How does a small protein hold on to a surface where greasy side chains, exposed backbone and charges of both signs lie close together? Each calls for a different partner, and any polar group that gets buried must be repaid for the water it loses. That is the problem posed by this anti-sigma factor antagonist from Mycobacteriaceae.

The target sequence: MDQRPPFPIVVGGRNNDCVISQEAIGRVVVVSVAGVLDMLTSPQLEAGIAEALQKGPSAVIIDLTDVNFLASAGMSALLAARDQVGPAIRFAVVADSPATSRPLTLVGLADVIGLHRTVSDARAAVEE

The starting binder, a nanobody: EVQLVESGGGLVQAGGSLRLSCVASGIDVSTHSLAWYRQPPGNERDWVATIVDDTISYADSVKGRFTVSRDNAKNTLYLQMNSLEPEDTATYYCWDFRSEIWGQGTLVTVSS

Modelled complex:
Amino acid sequence: MDQRPPFPIVVGGRNNDCVISQEAIGRVVVVSVAGVLDMLTSPQLEAGIAEALQKGPSAVIIDLTDVNFLASAGMSALLAARDQVGPAIRFAVVADSPATSRPLTLVGLADVIGLHRTVSDARAAVEE
Amino acid sequence: EVQLVESGGGLVQAGGSLRLSCVASGIDVSTHSLAWYRQPPGNERDWVATIVDDTISYADSVKGRFTVSRDNAKNTLYLQMNSLEPEDTATYYCWDFRSEIWGQGTLVTVSS
């Protein structure tokens, strides 16, 4: 009881499918994640970011719009992604659902990761 | 093995100050993303503050009264709590996002 994580533990059917895709829009690379972001799928995100960085972008946006489950390990993966991108490249995250943006906000990560509701808003922020 | 140990809690009168410490082992405080949480008696854990690199975020209820800092040489995270109110009474925990480890907690009681 007293050693619980700071956010709810979701128990239920797990979908191991995780799809990472990316699209370059100008000098911004949008890396889209669909499905589940957890300990099992976070290496796919890491690999996708490494590929995006080889394109020499000015910014990387992680789009979680189609993520239906974000585990605590998924939040760690987002922080690791921010570190991987580094301070010279702009970083933002897109999330707008109870499964994603709410837990990120509740644990104080929204400002740190540059959380926005839409890709359009994230692009406006990182292109300034 | 990863361990976080909180200390510095105690009984303090309203308006007073306390500094909490979270001593880490098995991880490097300088490179990890860390947070303070608190659990008021009979309630759920509430987020207090998060530190990632040089960025610190605070819950609205503690902004301006609480300050987070690190001492990398001592591998320690601090929470300086000023202008304490009875509503700040809680067990305070530190949390590491990477290892997903909690400390054991330190009790703060603020009396009027």
């Amino acid at each position: 009881m007293d050693q619980r994580p700071p956010f709810p533990i979701v128990v239920g059917g797990r979908n191991n499918d995780c799809v990472i895709s990316q699209e370059a829009i100008g000098r911004v690379v949008v890396v889209s994640v669909a499905g589940v972001l957890d300990m099992l799928t976070s290496p796919q995100l890491e690999a996708g970011i490494a590929e995006a960085l080889q394109k020499g972008p000015s910014a990387v946006i992680i789009d979680l719009t189609d993520v239906n489950f974000l585990a605590s390990a998924g939040m760690s993966a987002l922080l690791a992604a921010r570190d991987q991108v580094g301070p010279a490249i702009r970083f933002a995250v897109v999330a707008d659902s109870p499964a994603t943006s709410r837990p990120l906000t509740l644990v104080g990560l929204a400002d740190v990761i540059g959380l926005h509701r839409t890709v359009s808003d994230a692009r406006a922020a990182v292109e300034e | 093995e990863v361990q976080l140990v909180e200390s510095g809690g105690g009984l303090v009168q309203a308006g007073g100050s306390l500094r909490l410490s979270c001593v880490a082992s098995g991880i490097d405080v300088s490179t990890h993303s860390l947070a303070w949480y608190r659990q008021p008696p009979g309630n759920e854990r509430d987020w207090v503050a998060t530190i990632v690199d040089d960025t610190i975020s605070y819950a609205d209820s503690v902004k301006g009264r609480f300050t987070v800092s690190r001492d990398n040489a001592k591998n320690t995270l601090y929470l300086q709590m000023n202008s304490l109110e009875p509503e700040d009474t809680a067990t305070y925990y530190c949390w590491d996002f990477r290892s997903e480890i909690w400390g054991q907690g330190t009790l703060v009681t603020v009396s009027s």

Residues are numbered sequentially along each chain, not by an antibody scheme. Nothing here is measured: every structure and outcome is a computed prediction. Each variant is compared with the template, the best design so far.

## Position 97 in CDR3

Would F97→L tighten or loosen the grip on the target? Loosen it, the prediction says. The binder's F97 packs against target L79, V107 and L109, and its backbone hydrogen-bonds to target S76. With leucine, no reliable pose emerges, perhaps because the smaller side chain underfills this hydrophobic patch.

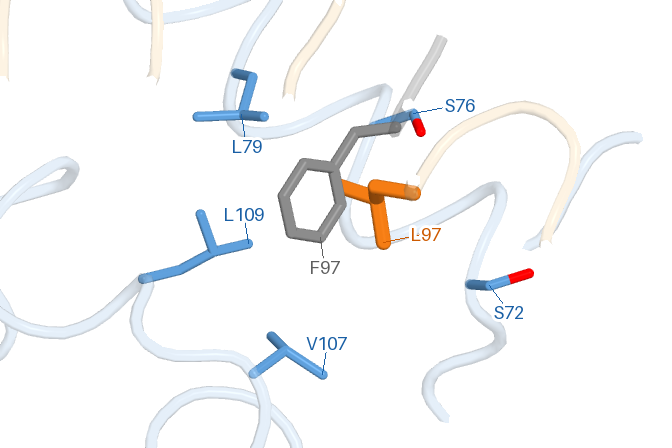
F97→L near target L79, V107 and L109, with the old side chain gray, the new one orange and target residues blue. In every panel, a dashed line is a polar contact in that particular model; a bond that most other predictions lack is treated as absent in the text.

## Position 100 in CDR3

Does E100→L disrupt association with the target? No, association is predicted to improve. Glutamate hydrogen-bonds to the backbone of target A73, whereas leucine rests against S72 and A73. A nonpolar side chain probably costs less to bury here than a charged one. This variant becomes the template.

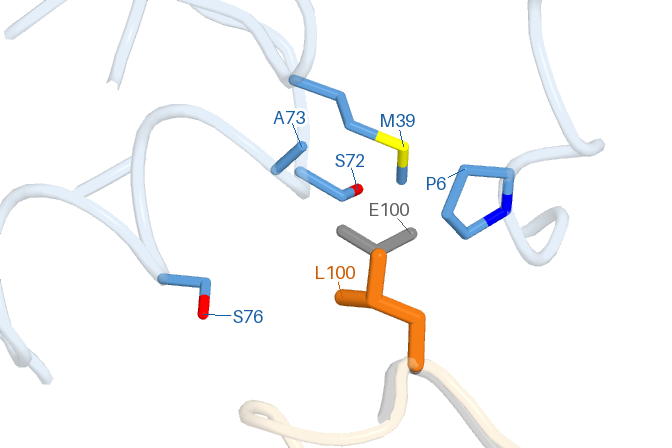
E100→L beside target S72, A73 and S76.

## Position 95 in CDR3

What would you expect W95→V to do to binding strength, if anything? Probably weaken it greatly. Tryptophan lies against target P6, and with valine the model cannot place the binder with confidence. Removing so much ring surface may leave the binding face poorly supported.

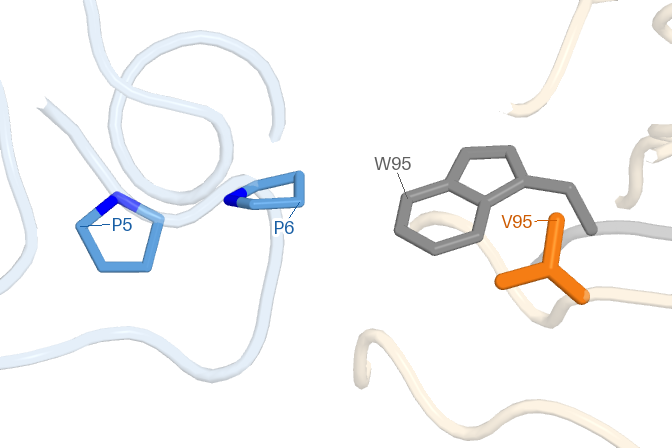
W95→V near target P5 and P6.

## Position 97 alongside L100

What if F97→L is applied now that the template carries L100? Expect weaker binding, as before. The ring that meets target L79, V107 and L109 is gone, and the pose again becomes uncertain. The gain at position 100 apparently cannot compensate.

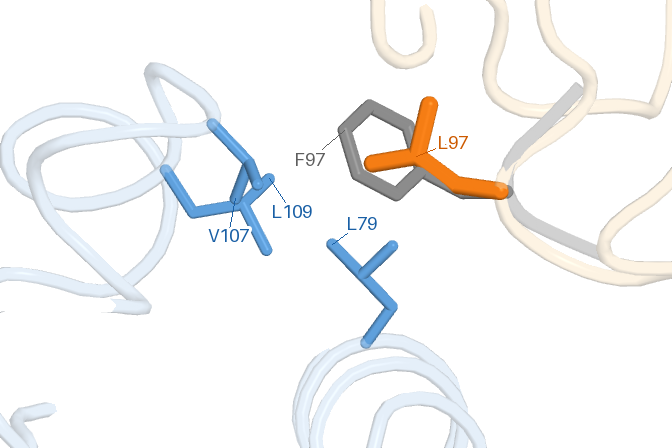
F97→L facing target L79, V107 and L109.

## Position 50 in CDR2

We need a binder at least as good as the template, so does T50→L clear that bar? No, it is predicted to fall far short. Threonine hydrogen-bonds to the backbone of target V107, and the leucine variant yields no dependable pose. Leucine has no hydroxyl and may also be too bulky so near the target's main chain.

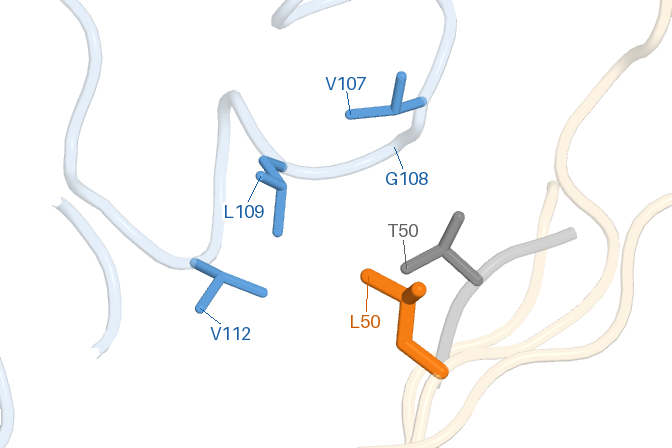
T50→L near target V107, G108, L109 and V112.

## The ring at position 97

Would F97→W tighten or loosen the grip? Tighten it, in the model. Tryptophan keeps the backbone hydrogen bond to target S76 and the packing on L79, V107 and L109. As the pose shifts, it also packs against P8, S72, M75 and S76. The broader ring seems to fill the patch more completely, and W97 joins L100 in the template.

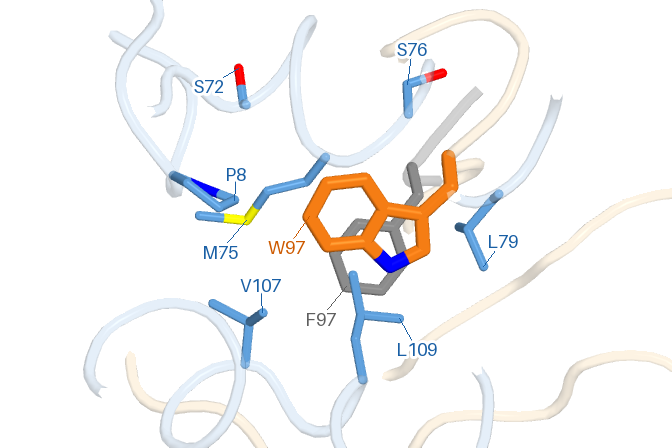
F97→W among target P8, S72, M75, S76, L79, V107 and L109.

## Position 57 in CDR2

Does S57→E disrupt association? Yes, according to the prediction. Serine only grazes target G108, D111 and V112. Glutamate packs on G108 but brings its negative charge close to D111, and repulsion is a likely cost. Elsewhere, the binder's W97 loses its packing on target S76, although the binder's D53 escapes the like charge of target D83.

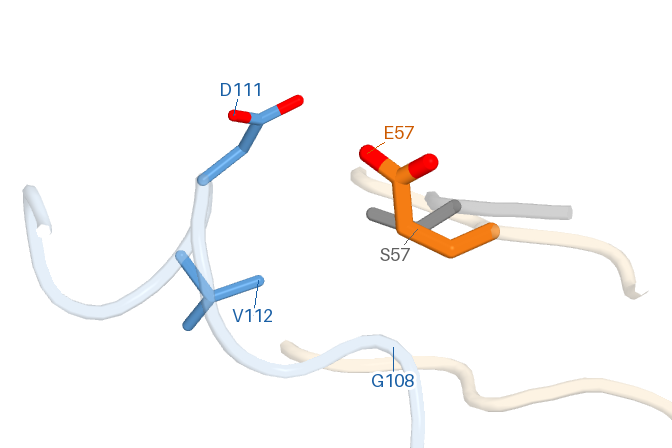
S57→E beside target G108, D111 and V112.

## Side-chain size at position 100

What should L100→W do to binding strength? Probably weaken it sharply. Leucine touches target A73, while tryptophan also spreads over P5, S72 and S76 and hydrogen-bonds to S76. The binder's Y37, T50 and S57 gain contacts too. None of this explains the loss, a reminder that a busier interface need not be a better one.

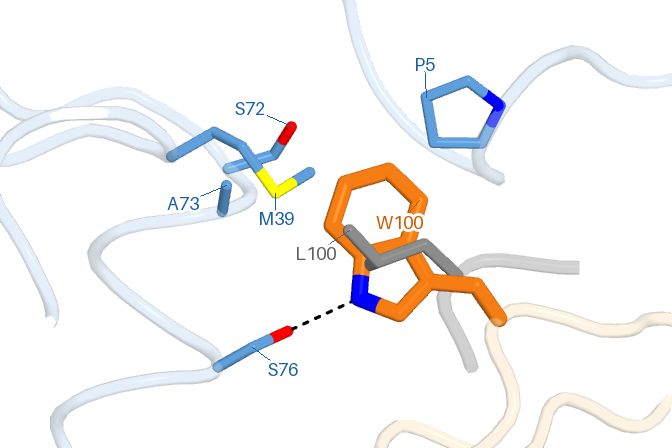
L100→W near target P5, S72, A73 and S76.

## Position 53 in CDR2

What would you expect from D53→R? Much weaker binding, most likely. Aspartate forms a salt bridge with target R82 while sitting near the like-charged D83. Arginine reverses this, pairing with D83 and facing the positive R82, and the binder's T55 gains a hydrogen bond to R82. The trade looks even, so the longer side chain may simply fit badly.

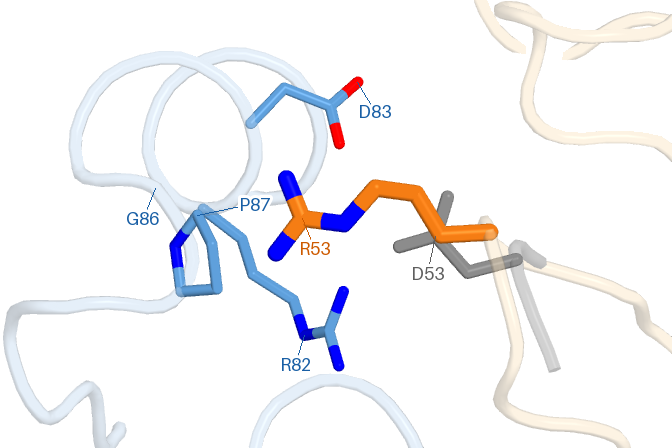
D53→R opposite target R82 and D83.

## Position 98 in CDR3

Does R98→S clear the bar set by the template? Yes, it is predicted to roughly match it. Both side chains merely brush target S76, so little seems to depend on this position here. The binder's L100 and W102 pick up packing on target S72 and P5, respectively, without clear benefit. The template keeps R98.

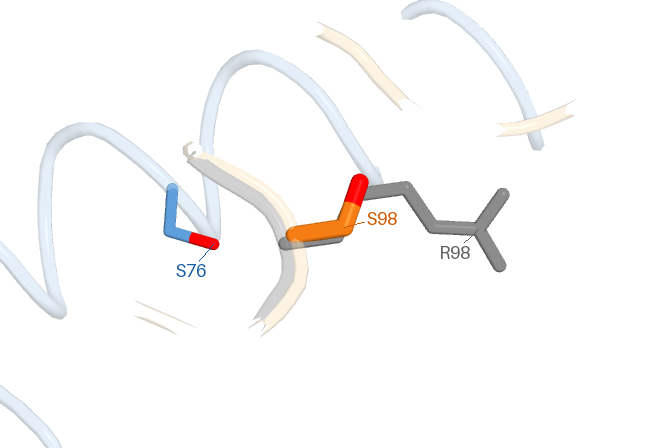
R98→S near target S76.

## The side chain at position 50

Would T50→S tighten or loosen the grip? Loosen it greatly, by the computation. In this template threonine lightly touches target V107, G108 and L109, and serine grazes only V107. Such faint contacts hardly account for the drop. Since leucine also fares badly, the position may need threonine's particular combination of compact branching and a hydroxyl.

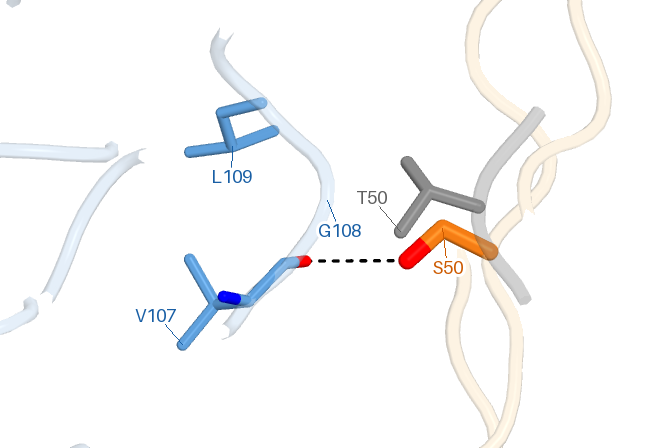
T50→S beside target V107, G108 and L109.

## A ring at position 53

Does D53→Y disrupt association? Yes, it is modelled as weaker. The salt bridge to target R82 disappears, and tyrosine instead packs on D83 and hydrogen-bonds to it. The binder's R98 also gains a salt bridge to D83. As with arginine, a large side chain may sit awkwardly here despite its new partner.

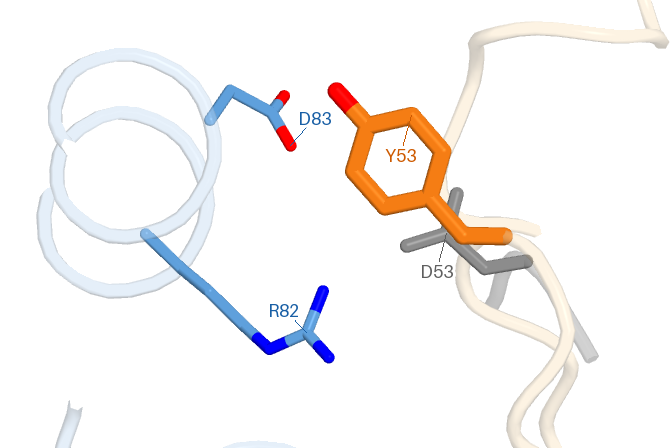
D53→Y facing target R82 and D83.

## The ring at position 95

What would you expect of W95→F? Probably much stronger binding. By now tryptophan only skims target P8, and phenylalanine makes no lasting contact with the target. The gains lie elsewhere: the binder's Y37 packs on target V107, and its S57 hydrogen-bonds to target D111. Phenylalanine may let the binder settle better while keeping support that valine cannot give. F95 enters the template.

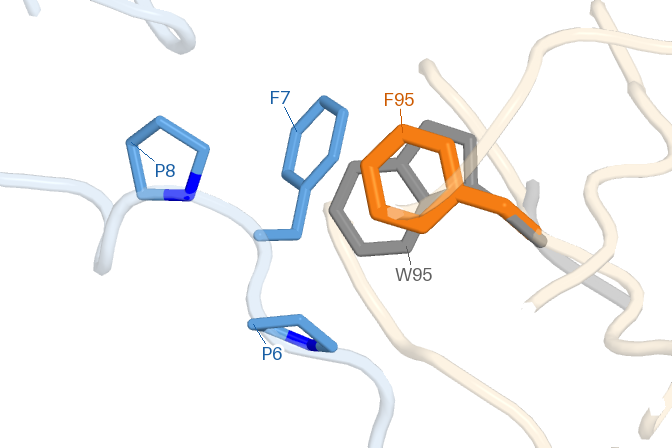
W95→F near target P6, F7 and P8.

## The backbone at position 100

What happens if L100→P is applied? Expect far weaker binding. Leucine rests on target A73, but with proline no trustworthy pose is found. Proline restricts the backbone and removes its amide hydrogen, which may distort the loop that also carries the binder's W97.

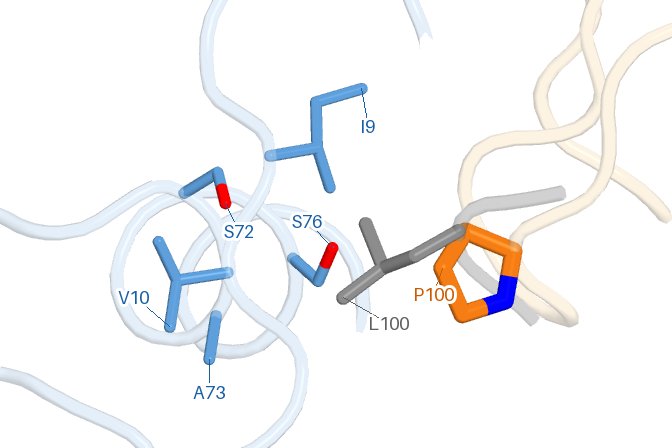
L100→P near target S72, A73 and S76.

## A branched side chain at position 53

Is the D53→I variant at least as good as the template? Yes, the two are predicted to be about level. Isoleucine makes only glancing contact with target R82 and D83, giving up both the salt bridge and the repulsion. Those may roughly cancel, which would make size a better explanation than the lost bridge for arginine and tyrosine. The template keeps D53.

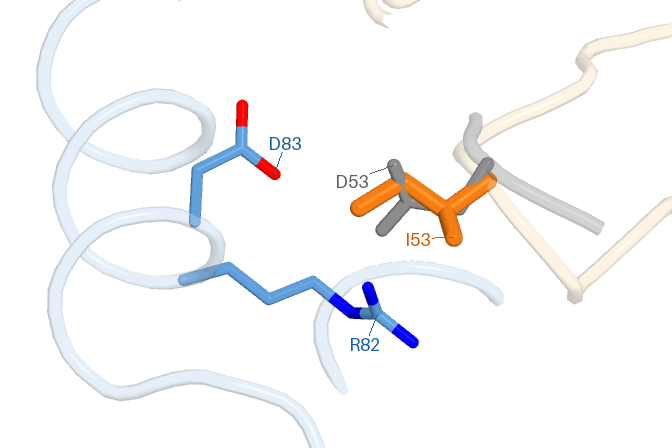
D53→I opposite target R82 and D83.

## Position 52 in CDR2

Would V52→D tighten or loosen the grip? The prediction is a much looser one. Valine packs on target V112. Aspartate keeps that contact and adds a salt bridge to target R82, but the pose shifts. The binder's Y37 loses its packing and hydrogen bond to target V107, and its T50 trades the backbone of G108 for that of V107. The binder's W47 gains contacts with target L106 and V107. A charge against hydrophobic V112, together with this rearrangement, probably costs more than the bridge repays.

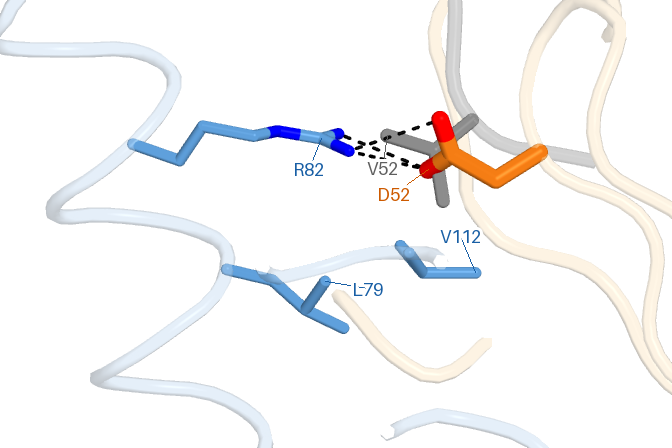
V52→D among target L79, R82 and V112.

## What the target asks for

The best design carries W95→F + F97→W + E100→L. It is predicted to bind far better than the starting nanobody, with a confidently modelled interface.

Its sequence: EVQLVESGGGLVQAGGSLRLSCVASGIDVSTHSLAWYRQPPGNERDWVATIVDDTISYADSVKGRFTVSRDNAKNTLYLQMNSLEPEDTATYYCFDWRSLIWGQGTLVTVSS

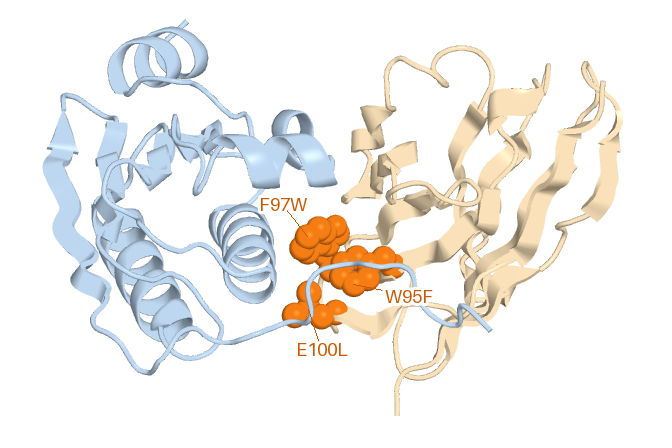
The final complex, with the target pale blue, the binder pale orange and the side chains changed from the start as orange spheres.

The predictions favor a broad aromatic at binder position 97, where tryptophan covers target S72, M75, S76, L79, V107 and L109. They favor leucine at 100, against target A73, and phenylalanine at 95, which seems to act indirectly.

Along the target stretch from V107 to V112, they favor keeping the binder's T50, which hydrogen-bonds to the G108 backbone, the nonpolar V52 against V112, and the small S57 paired with D111. The framework contributes too, though these positions are untested: Y37 and W47 meet target V107, and W102 meets target R4 and P5.

Position 53 accepts aspartate or isoleucine. Position 98 tolerates serine in an earlier template, although R98 pairs with target D83 in the final model.

The predictions argue against leucine at 97, valine at 95, tryptophan or proline at 100, leucine or serine at 50, large side chains at 53, and acidic ones at 52 or 57. Overall, they favor a well-fitted hydrophobic contact over an added salt bridge or hydrogen bond.